The target was the transcriptional regulator MraZ from Actinomycetes.

Target sequence: MFLGTYNPKLDDKGRLTLPAKFREELAGGLMVTKGQDHSLAVYPREEFAARARKAAAISRSNPEARAFIRNLAASADEQRPDGHGRITISPGHREYAGLSKECVVIGSVDFLEIWDAEAWKQYQETTEDAFSAGQDVALDGLL

Starting minibinder sequence: SRLERPMTRAERVMLAFQIIGRLDEAREGPLTEEEAAEIIRAVYTFPTKEEQLRRFAEVLARRRQ

The two are predicted to dock like this:
């Protein structure tokens, strides 16, 4: 279970130090994927694999489901944190998420998210405006 | 609104992946193949998060009946 907000820095080699409290859950391996709102999503490897296998089994006879699995797999980058708890964010993922030196890591219960710090600040400001207007009520029931 | 902007293919795929995982483990029981196919079809049919979530909500509503 992943909770909390952390502000790690991306180094000049594209490495990001994971919060210490998440390292045990991710020590067996993890998957970095493209997330919502131009963020990155990080899952424990086994959790990602189990969910992917369920989706594949449910959808095995359907060409769209096979394409879905291919696209999911193509988005994912499997890693294992190094001895200092760092992972390397690929150039493609850094471009997708617009990552600069300042990042935000957010626990989202089943996974964690990686955001550019400025993009996260702007997202929070926009989300507060939308929440104040009541525009996102339907989403809360699913997410 | 963020909900009405067109999503990238990667975003749509990841949203469907997240929803399938959550619904499959919900108290209503595992998704059927038909339900999962509806969710995956929404990935390729609807370009915005709002449209996709509306379709996912329809699947959930039927499961609760």

All structures and binding effects here are model predictions, and experiments might show otherwise.

The first variant combined two binder swaps, E11R and A57L. Glu11, in helix 1, had hydrogen-bonded to the target's Gln36 and the backbone of Asp37 and His38, while Ala57, in helix 3, had grazed the target's Leu142. Predicted affinity declined, and the starting design remained the reference, the best design so far. The variant could not be placed reliably on the target. Arginine may have been unable to replace glutamate as an acceptor for backbone hydrogen bonds, but either swap could have been responsible.

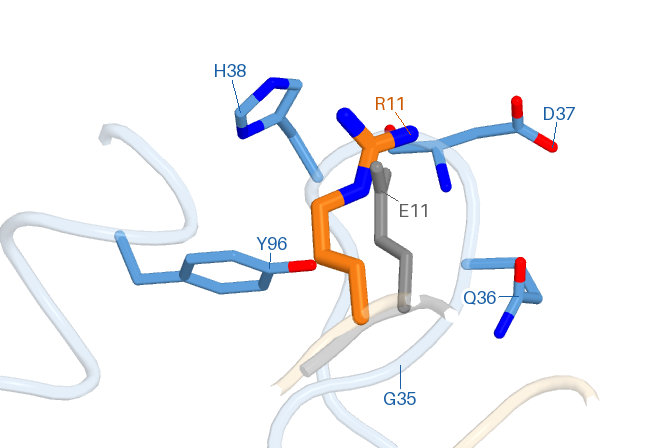
E11R is shown near the target's Gln36, Asp37 and His38, with the old side chain gray, the new one orange and target residues blue. In every panel, a dashed line is a polar contact in that particular model; the discussion ignores those that don't recur across predictions.

Next came R2L and I20M. Arg2, in the binder's opening loop, had rested on the target's Tyr123, and Ile20, in helix 1, on its Phe68. The predicted change in binding was an increase, making this variant the reference. Leu2 kept the Tyr123 contact, and Met20 reached Ala55 as well as Phe68. The binder's Val43 also met Phe68, although its Gln18 lost a hydrogen bond to the target's Tyr43. Flexible methionine may have fitted this nonpolar surface better, but the swaps were not tested separately.

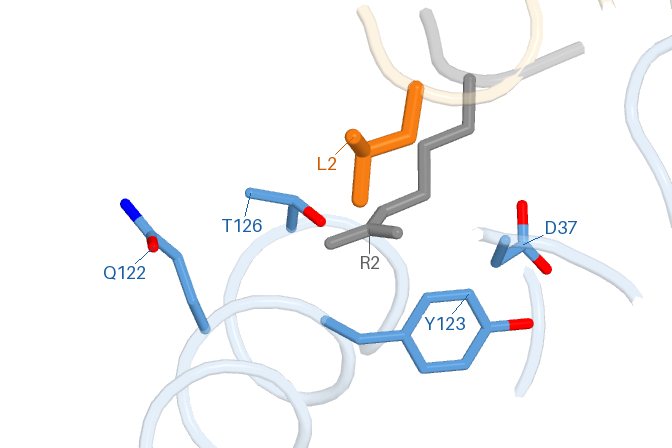
R2L is shown with the target's Asp37, Gln122, Tyr123 and Thr126.

F17M replaced a helix 1 ring that had nestled among the target's Tyr43, Phe48, Arg51 and Leu72. Relative to the reference, computed affinity was lowered. Met17 touched the same residues, the binder's Arg9 reached the target's Asn71, and Gln18 recovered its hydrogen bond. The list of contacts therefore did not explain the loss, though a thin chain may have filled the pocket less completely than a ring.

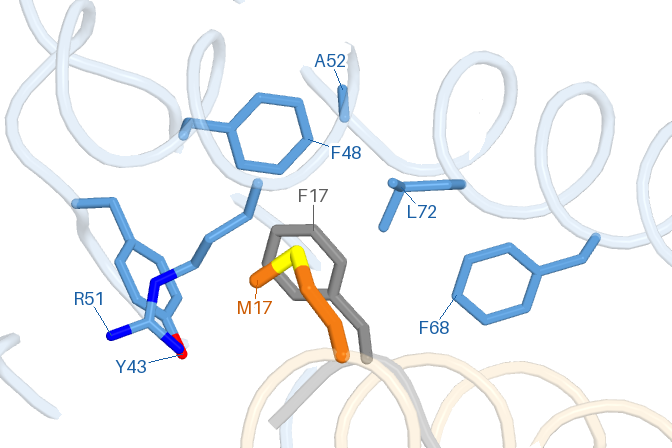
F17M is shown among the target's Tyr43, Phe48, Arg51 and Leu72.

A57P altered the helix 3 alanine, which in the reference lay against the target's Leu142. In the model, this left the binder worse at binding. Pro57 made no lasting contact, and the binder's Leu2 and Val43 lost theirs, despite gains that included a salt bridge from its Arg64 to the target's Asp136. Proline lacks the backbone hydrogen that a helix needs and probably disturbed helix 3.

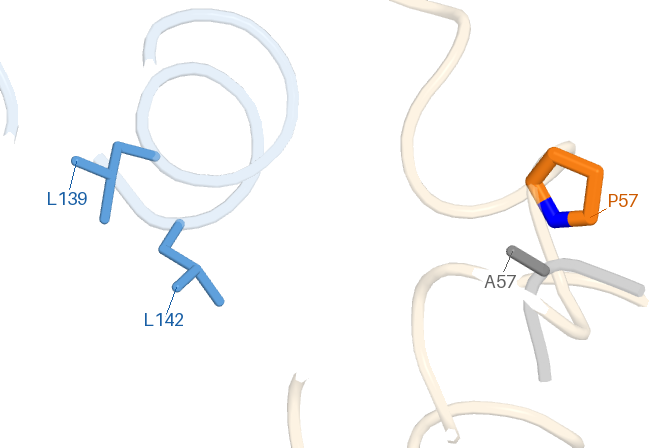
A57P is shown beside the target's Leu139 and Leu142.

T32I changed a binder loop residue that had no persistent contact with the target. Predicted binding held about steady, and the swap was not kept. Ile32 also stayed clear of the target, so its added hydrophobic surface apparently had nothing to bury itself against.

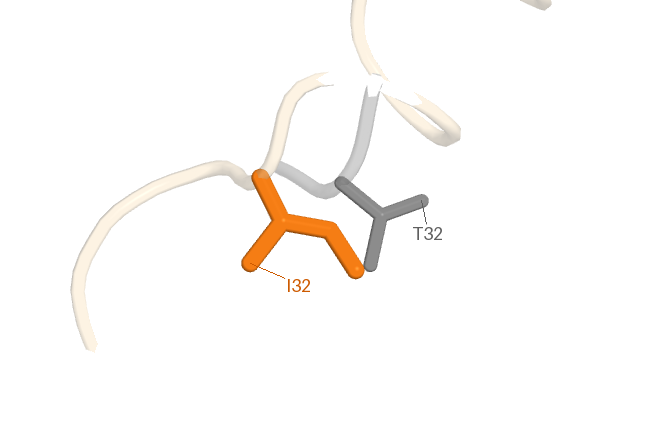
T32I is shown with no target residue close enough to draw.

M14K and F17H were made together in helix 1. Met14 had touched the target's Thr33 and Tyr43, and Phe17 had occupied the neighboring pocket. Following these swaps, the complex was predicted to be far less stable, and no dependable binding arrangement emerged. Burying a charge and a polar ring side by side would probably have cost favorable interactions with water, although the share of each swap was unknown.

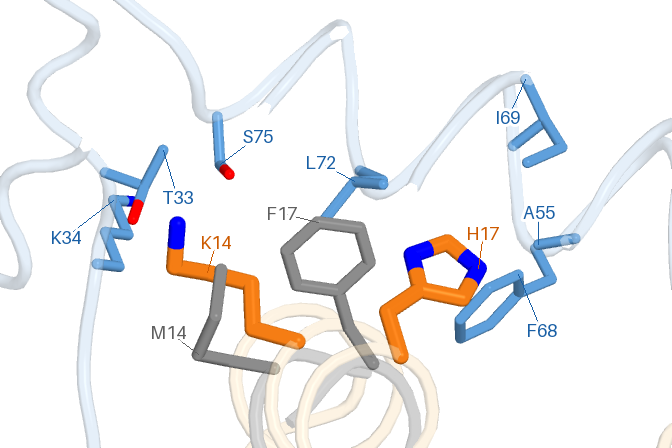
M14K and F17H are laid onto the earlier design's pose, near the target's Thr33, Lys34, Phe68 and Leu72.

Another variant paired D24N with L31A. Asp24, in helix 1, had formed a salt bridge with the target's Lys54, while the binder's loop residue Leu31 had no regular partner on the target. Modelled affinity fell. Asn24 only brushed Arg51 and Lys54, Ala31 only brushed Lys54, and the binder's Leu3 picked up the target's Asp136. Losing the charge pair was a plausible cause, though shortening Leu31 might also have mattered.

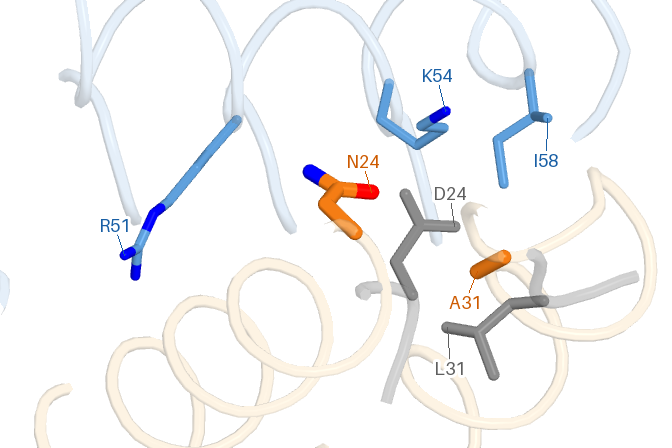
D24N and L31A are shown with the target's Arg51, Lys54 and Ile58.

R41Y replaced a helix 2 arginine that had lain against the target's Glu64. The computed effect was a decrease in binding, and the variant's position on the target was uncertain. A positive, flexible side chain presumably suited the neighboring acid better than a neutral, rigid ring.

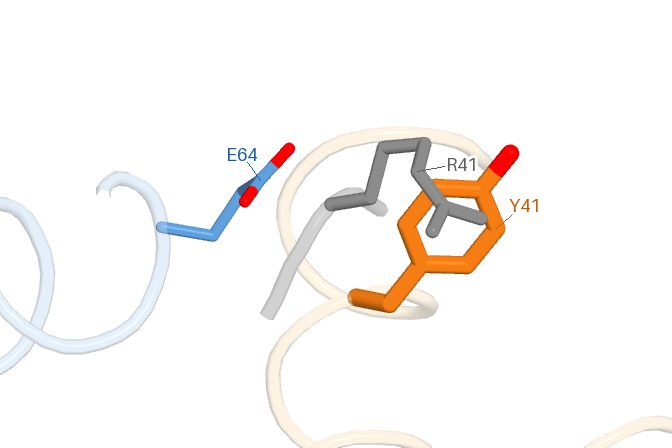
R41Y is shown beside the target's Glu64.

D24Y returned to the binder aspartate paired with the target's Lys54. Compared with the reference, predicted affinity was reduced. Tyr24 leaned on Lys54 but could form no salt bridge, and the binder's Val43 lost the target's Phe68. Both neutral replacements at position 24 had now accompanied a decline, suggesting that the negative charge mattered.

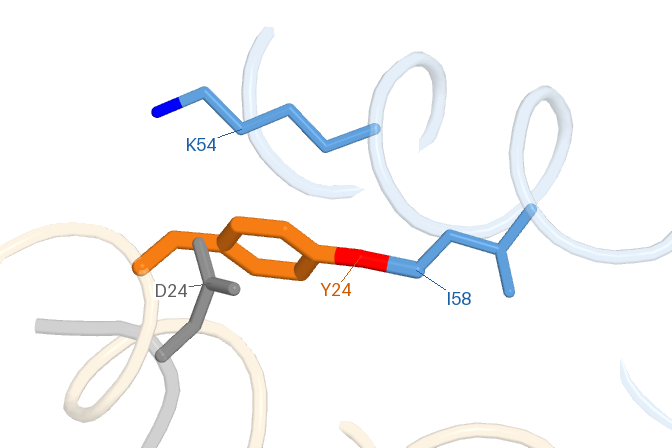
D24Y is shown with the target's Lys54 and Ile58.

Y44T shortened a helix 2 tyrosine that had touched the target's Glu64 and hydrogen-bonded to Asn71 and the backbone of Phe68. The modelled binder appeared less able to bind. Thr44 retained only a glancing contact with Glu64. Threonine also carries a hydroxyl, but it was probably too short to deliver that group to the same partners.

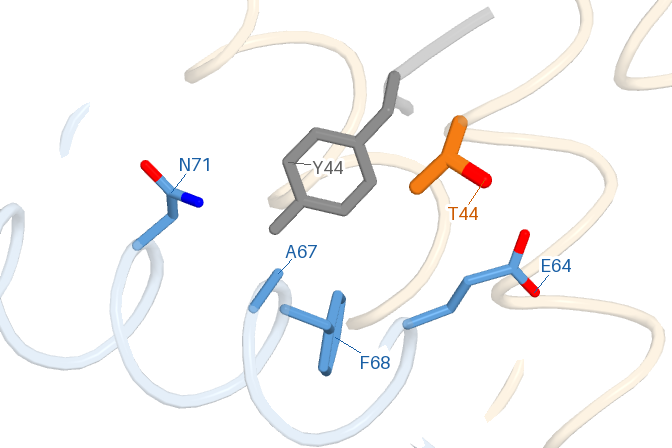
Y44T is shown with the target's Glu64, Ala67, Phe68 and Asn71.

F17L put a branched side chain in place of the binder ring enclosed by the target's Tyr43, Phe48, Arg51 and Leu72. Predicted binding deteriorated. Leu17 gained the target's Phe68 but lost Tyr43, to which the binder's Gln18 again hydrogen-bonded. Taken with F17M, this suggested that hydrophobicity alone was insufficient and that the pocket favored a broad aromatic face.

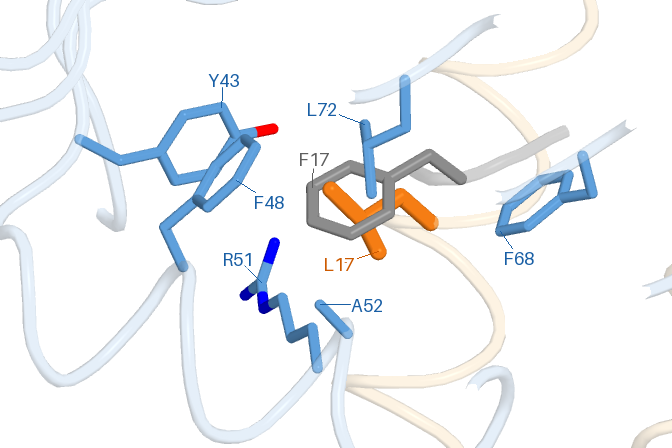
F17L is shown among the target's Tyr43, Phe48, Arg51, Phe68 and Leu72.

R54Q removed a charge from helix 3, at a binder position without sustained target contact. The resulting complex was computed to be about equally stable, and the reference was unchanged. Gln54 found no steady partner either, so this charge probably contributed little to the interface.

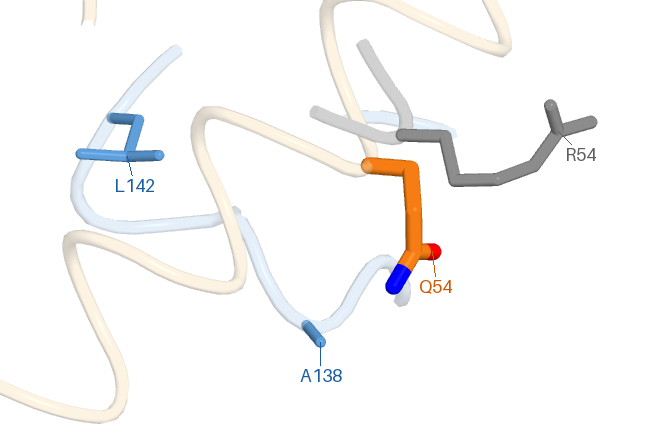
R54Q is shown with the target's Ala138 and Leu142.

A36V enlarged a helix 2 alanine that had touched the target's Ile58. Predicted affinity improved, and the variant became the reference. Val36 kept Ile58 and also reached the target's Lys54. Its extra methyl groups probably filled spare room against the isoleucine and the hydrocarbon part of the lysine.

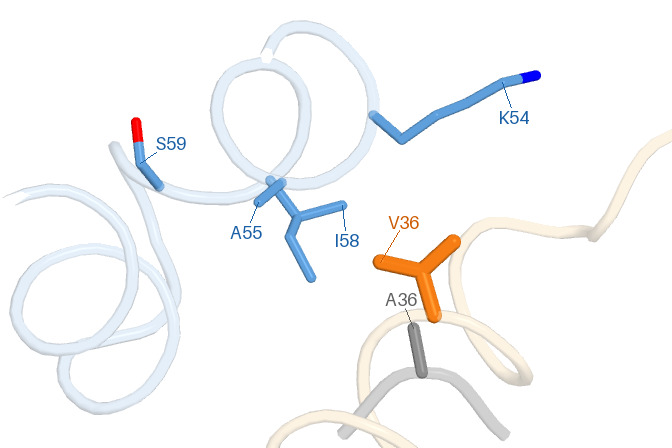
A36V is shown with the target's Lys54, Ala55, Ile58 and Ser59.

A16M and M20Q changed two helix 1 residues a turn apart, both resting on the target's Phe68. The predicted change in binding was a large decrease, and the model settled on no trustworthy pose. Methionine may have crowded a space suited to alanine, while glutamine brought a polar amide to a nonpolar surface. Either or both could have caused the loss.

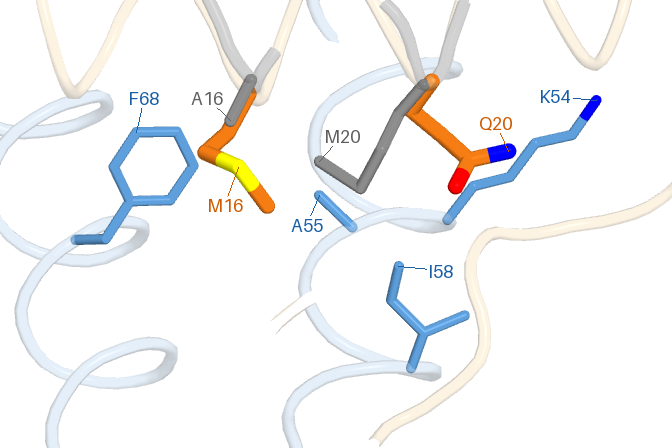
A16M and M20Q are shown with the target's Lys54, Ala55, Ile58 and Phe68.

A16P changed only the binder alanine facing the target's Phe68. Against the reference, computed affinity was lowered. Pro16 still touched Phe68, while the binder's Met14 gained the target's Leu72 and its Tyr44 lost the target's Ala67. Since the local contact survived, strain from a proline within helix 1 was the likelier explanation.

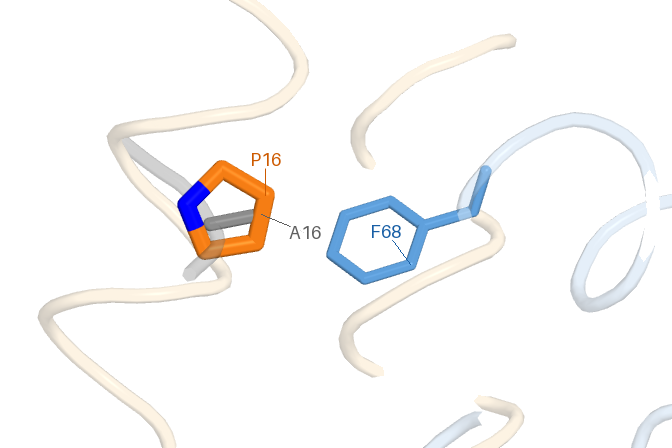
A16P is shown beside the target's Phe68.

L2A trimmed the binder's loop leucine, then lying on the target's Tyr123 and Thr126. In the model, the binder was left about as good at binding as before, and Leu2 was retained. Ala2 held no steady contact, and the binder's Glu11 lost its hydrogen bond to the target's His38 backbone. The leucine's packing thus seemed dispensable, hinting that I20M had mattered more in the earlier pair.

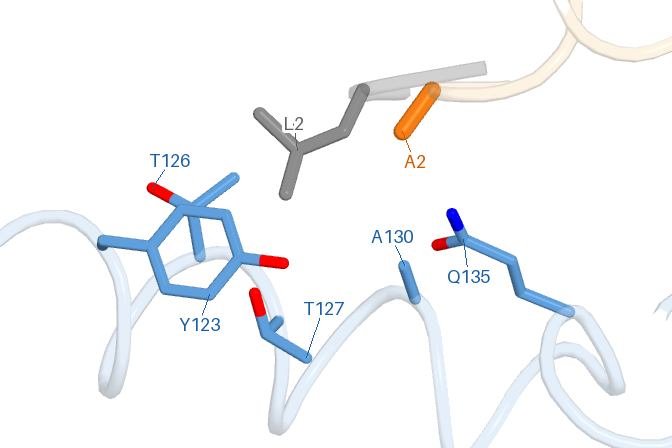
L2A is shown with the target's Tyr123, Thr126 and Thr127.

M14H replaced the helix 1 methionine that had touched the target's Thr33 and Tyr43. Predicted binding improved over the reference, and the swap was carried forward. His14 lay against the target's Gly35, Ala41, Tyr43 and Phe111 and hydrogen-bonded to Tyr43. Elsewhere, the binder's Phe17 reached Phe68, its Arg22 bonded to the Ser108 backbone, and its Glu25 was no longer close to the like-charged Asp110. A compact ring able to both pack and hydrogen-bond seemed to suit these target strands, where lysine, tried only alongside F17H, would have brought a full charge.

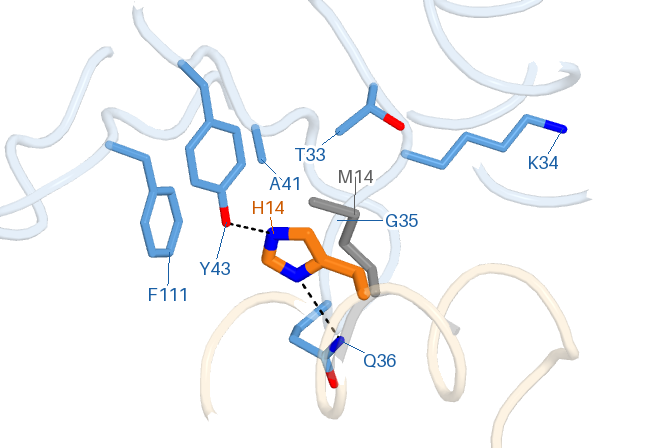
M14H is shown with the target's Thr33, Gly35, Ala41, Tyr43 and Phe111.

T8D changed the loop residue just before helix 1, which had only skimmed the target's His38 and Tyr96. Following this swap, the complex was predicted to be more stable, and the variant became the reference. Asp8 hydrogen-bonded to His38, although the binder's Glu11 lost a backbone hydrogen bond to the target's Gln36. The carboxylate probably offered the histidine a better acceptor than threonine had.

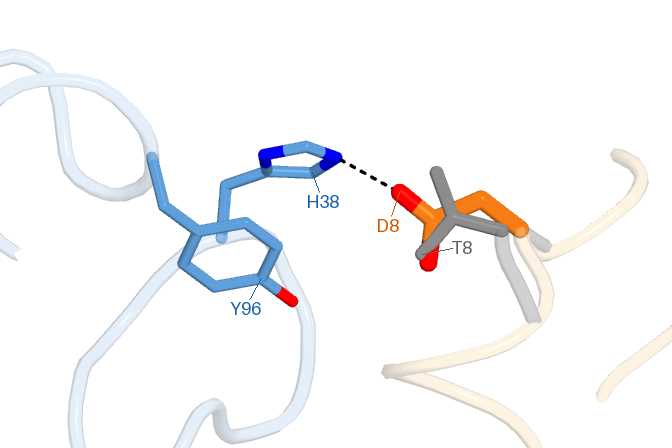
T8D is shown with the target's His38 and Tyr96.

F17L was then paired with E50D. The binder's Phe17 by now touched the target's Tyr43, Phe48, Arg51, Ala52, Phe68 and Leu72, with a backbone hydrogen bond to Arg51, while Glu50, in helix 3, had no stable contact. Modelled affinity declined, and the reference stood. Leu17 lost Ala52, Phe68 and the hydrogen bond, and Asp50 remained unengaged. The binder's Glu11 regained its bond to Gln36, and its Ile19 met the target's Leu142. The earlier result for F17L alone pointed to the missing ring, though E50D could have contributed.

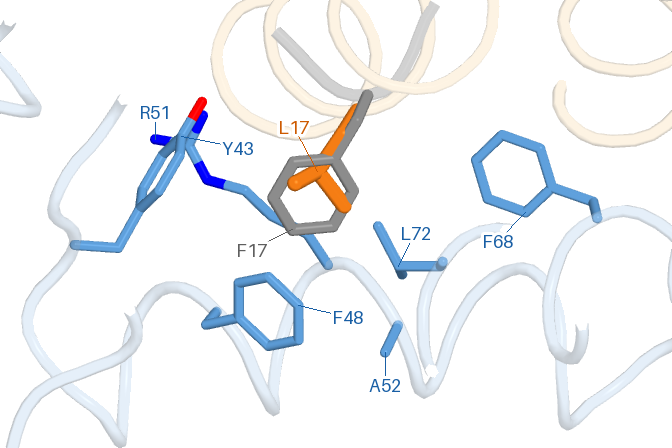
F17L is shown with the target's Tyr43, Phe48, Arg51, Ala52, Phe68 and Leu72.

The best design overall carried R2L, T8D, M14H, I20M and A36V. It was predicted to bind far better than the starting design, and its interface was modelled with confidence.

Final sequence: SLLERPMDRAERVHLAFQIMGRLDEAREGPLTEEEVAEIIRAVYTFPTKEEQLRRFAEVLARRRQ

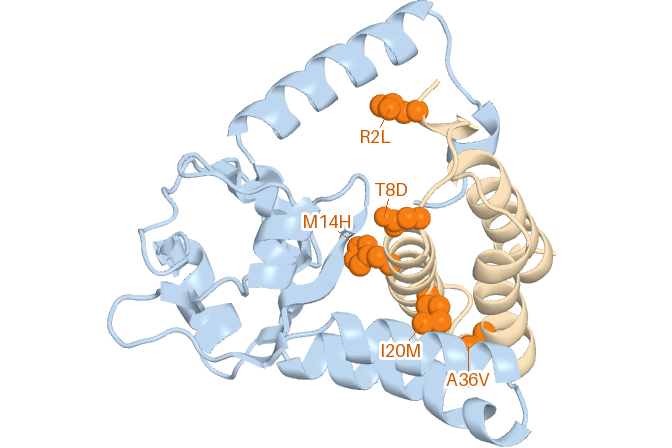
The whole final complex is shown with the target pale blue, the binder pale orange and side chains that differ from the start as orange spheres.

The predictions favored an interface carried by binder helices 1 and 2. At its center, phenylalanine at position 17 filled the pocket around the target's Tyr43, Phe48, Arg51 and Leu72, and histidine at 14 combined packing with hydrogen bonds to the target's Tyr43 and Gln36. A small residue at 16 and nonpolar ones at 13, 20, 40 and 43 covered the target's Phe68, while valine at 36 met its Lys54 and Ile58.

Around this core, the models favored aspartate at binder position 8 for the target's His38, a negative charge at 24 for Lys54, arginine at 41 for Glu64, and tyrosine's long reach at 44. Glutamate at 11 appeared suited to the target's Asp37 and His38 backbone, though it was never changed alone. The predictions argued against shrinking Phe17, neutralizing Asp24 or Arg41, and placing proline in the helices, and less certainly against new bulk at 16 or paired polar swaps in the core. The single swaps at binder positions 2, 32 and 54 made little predicted difference.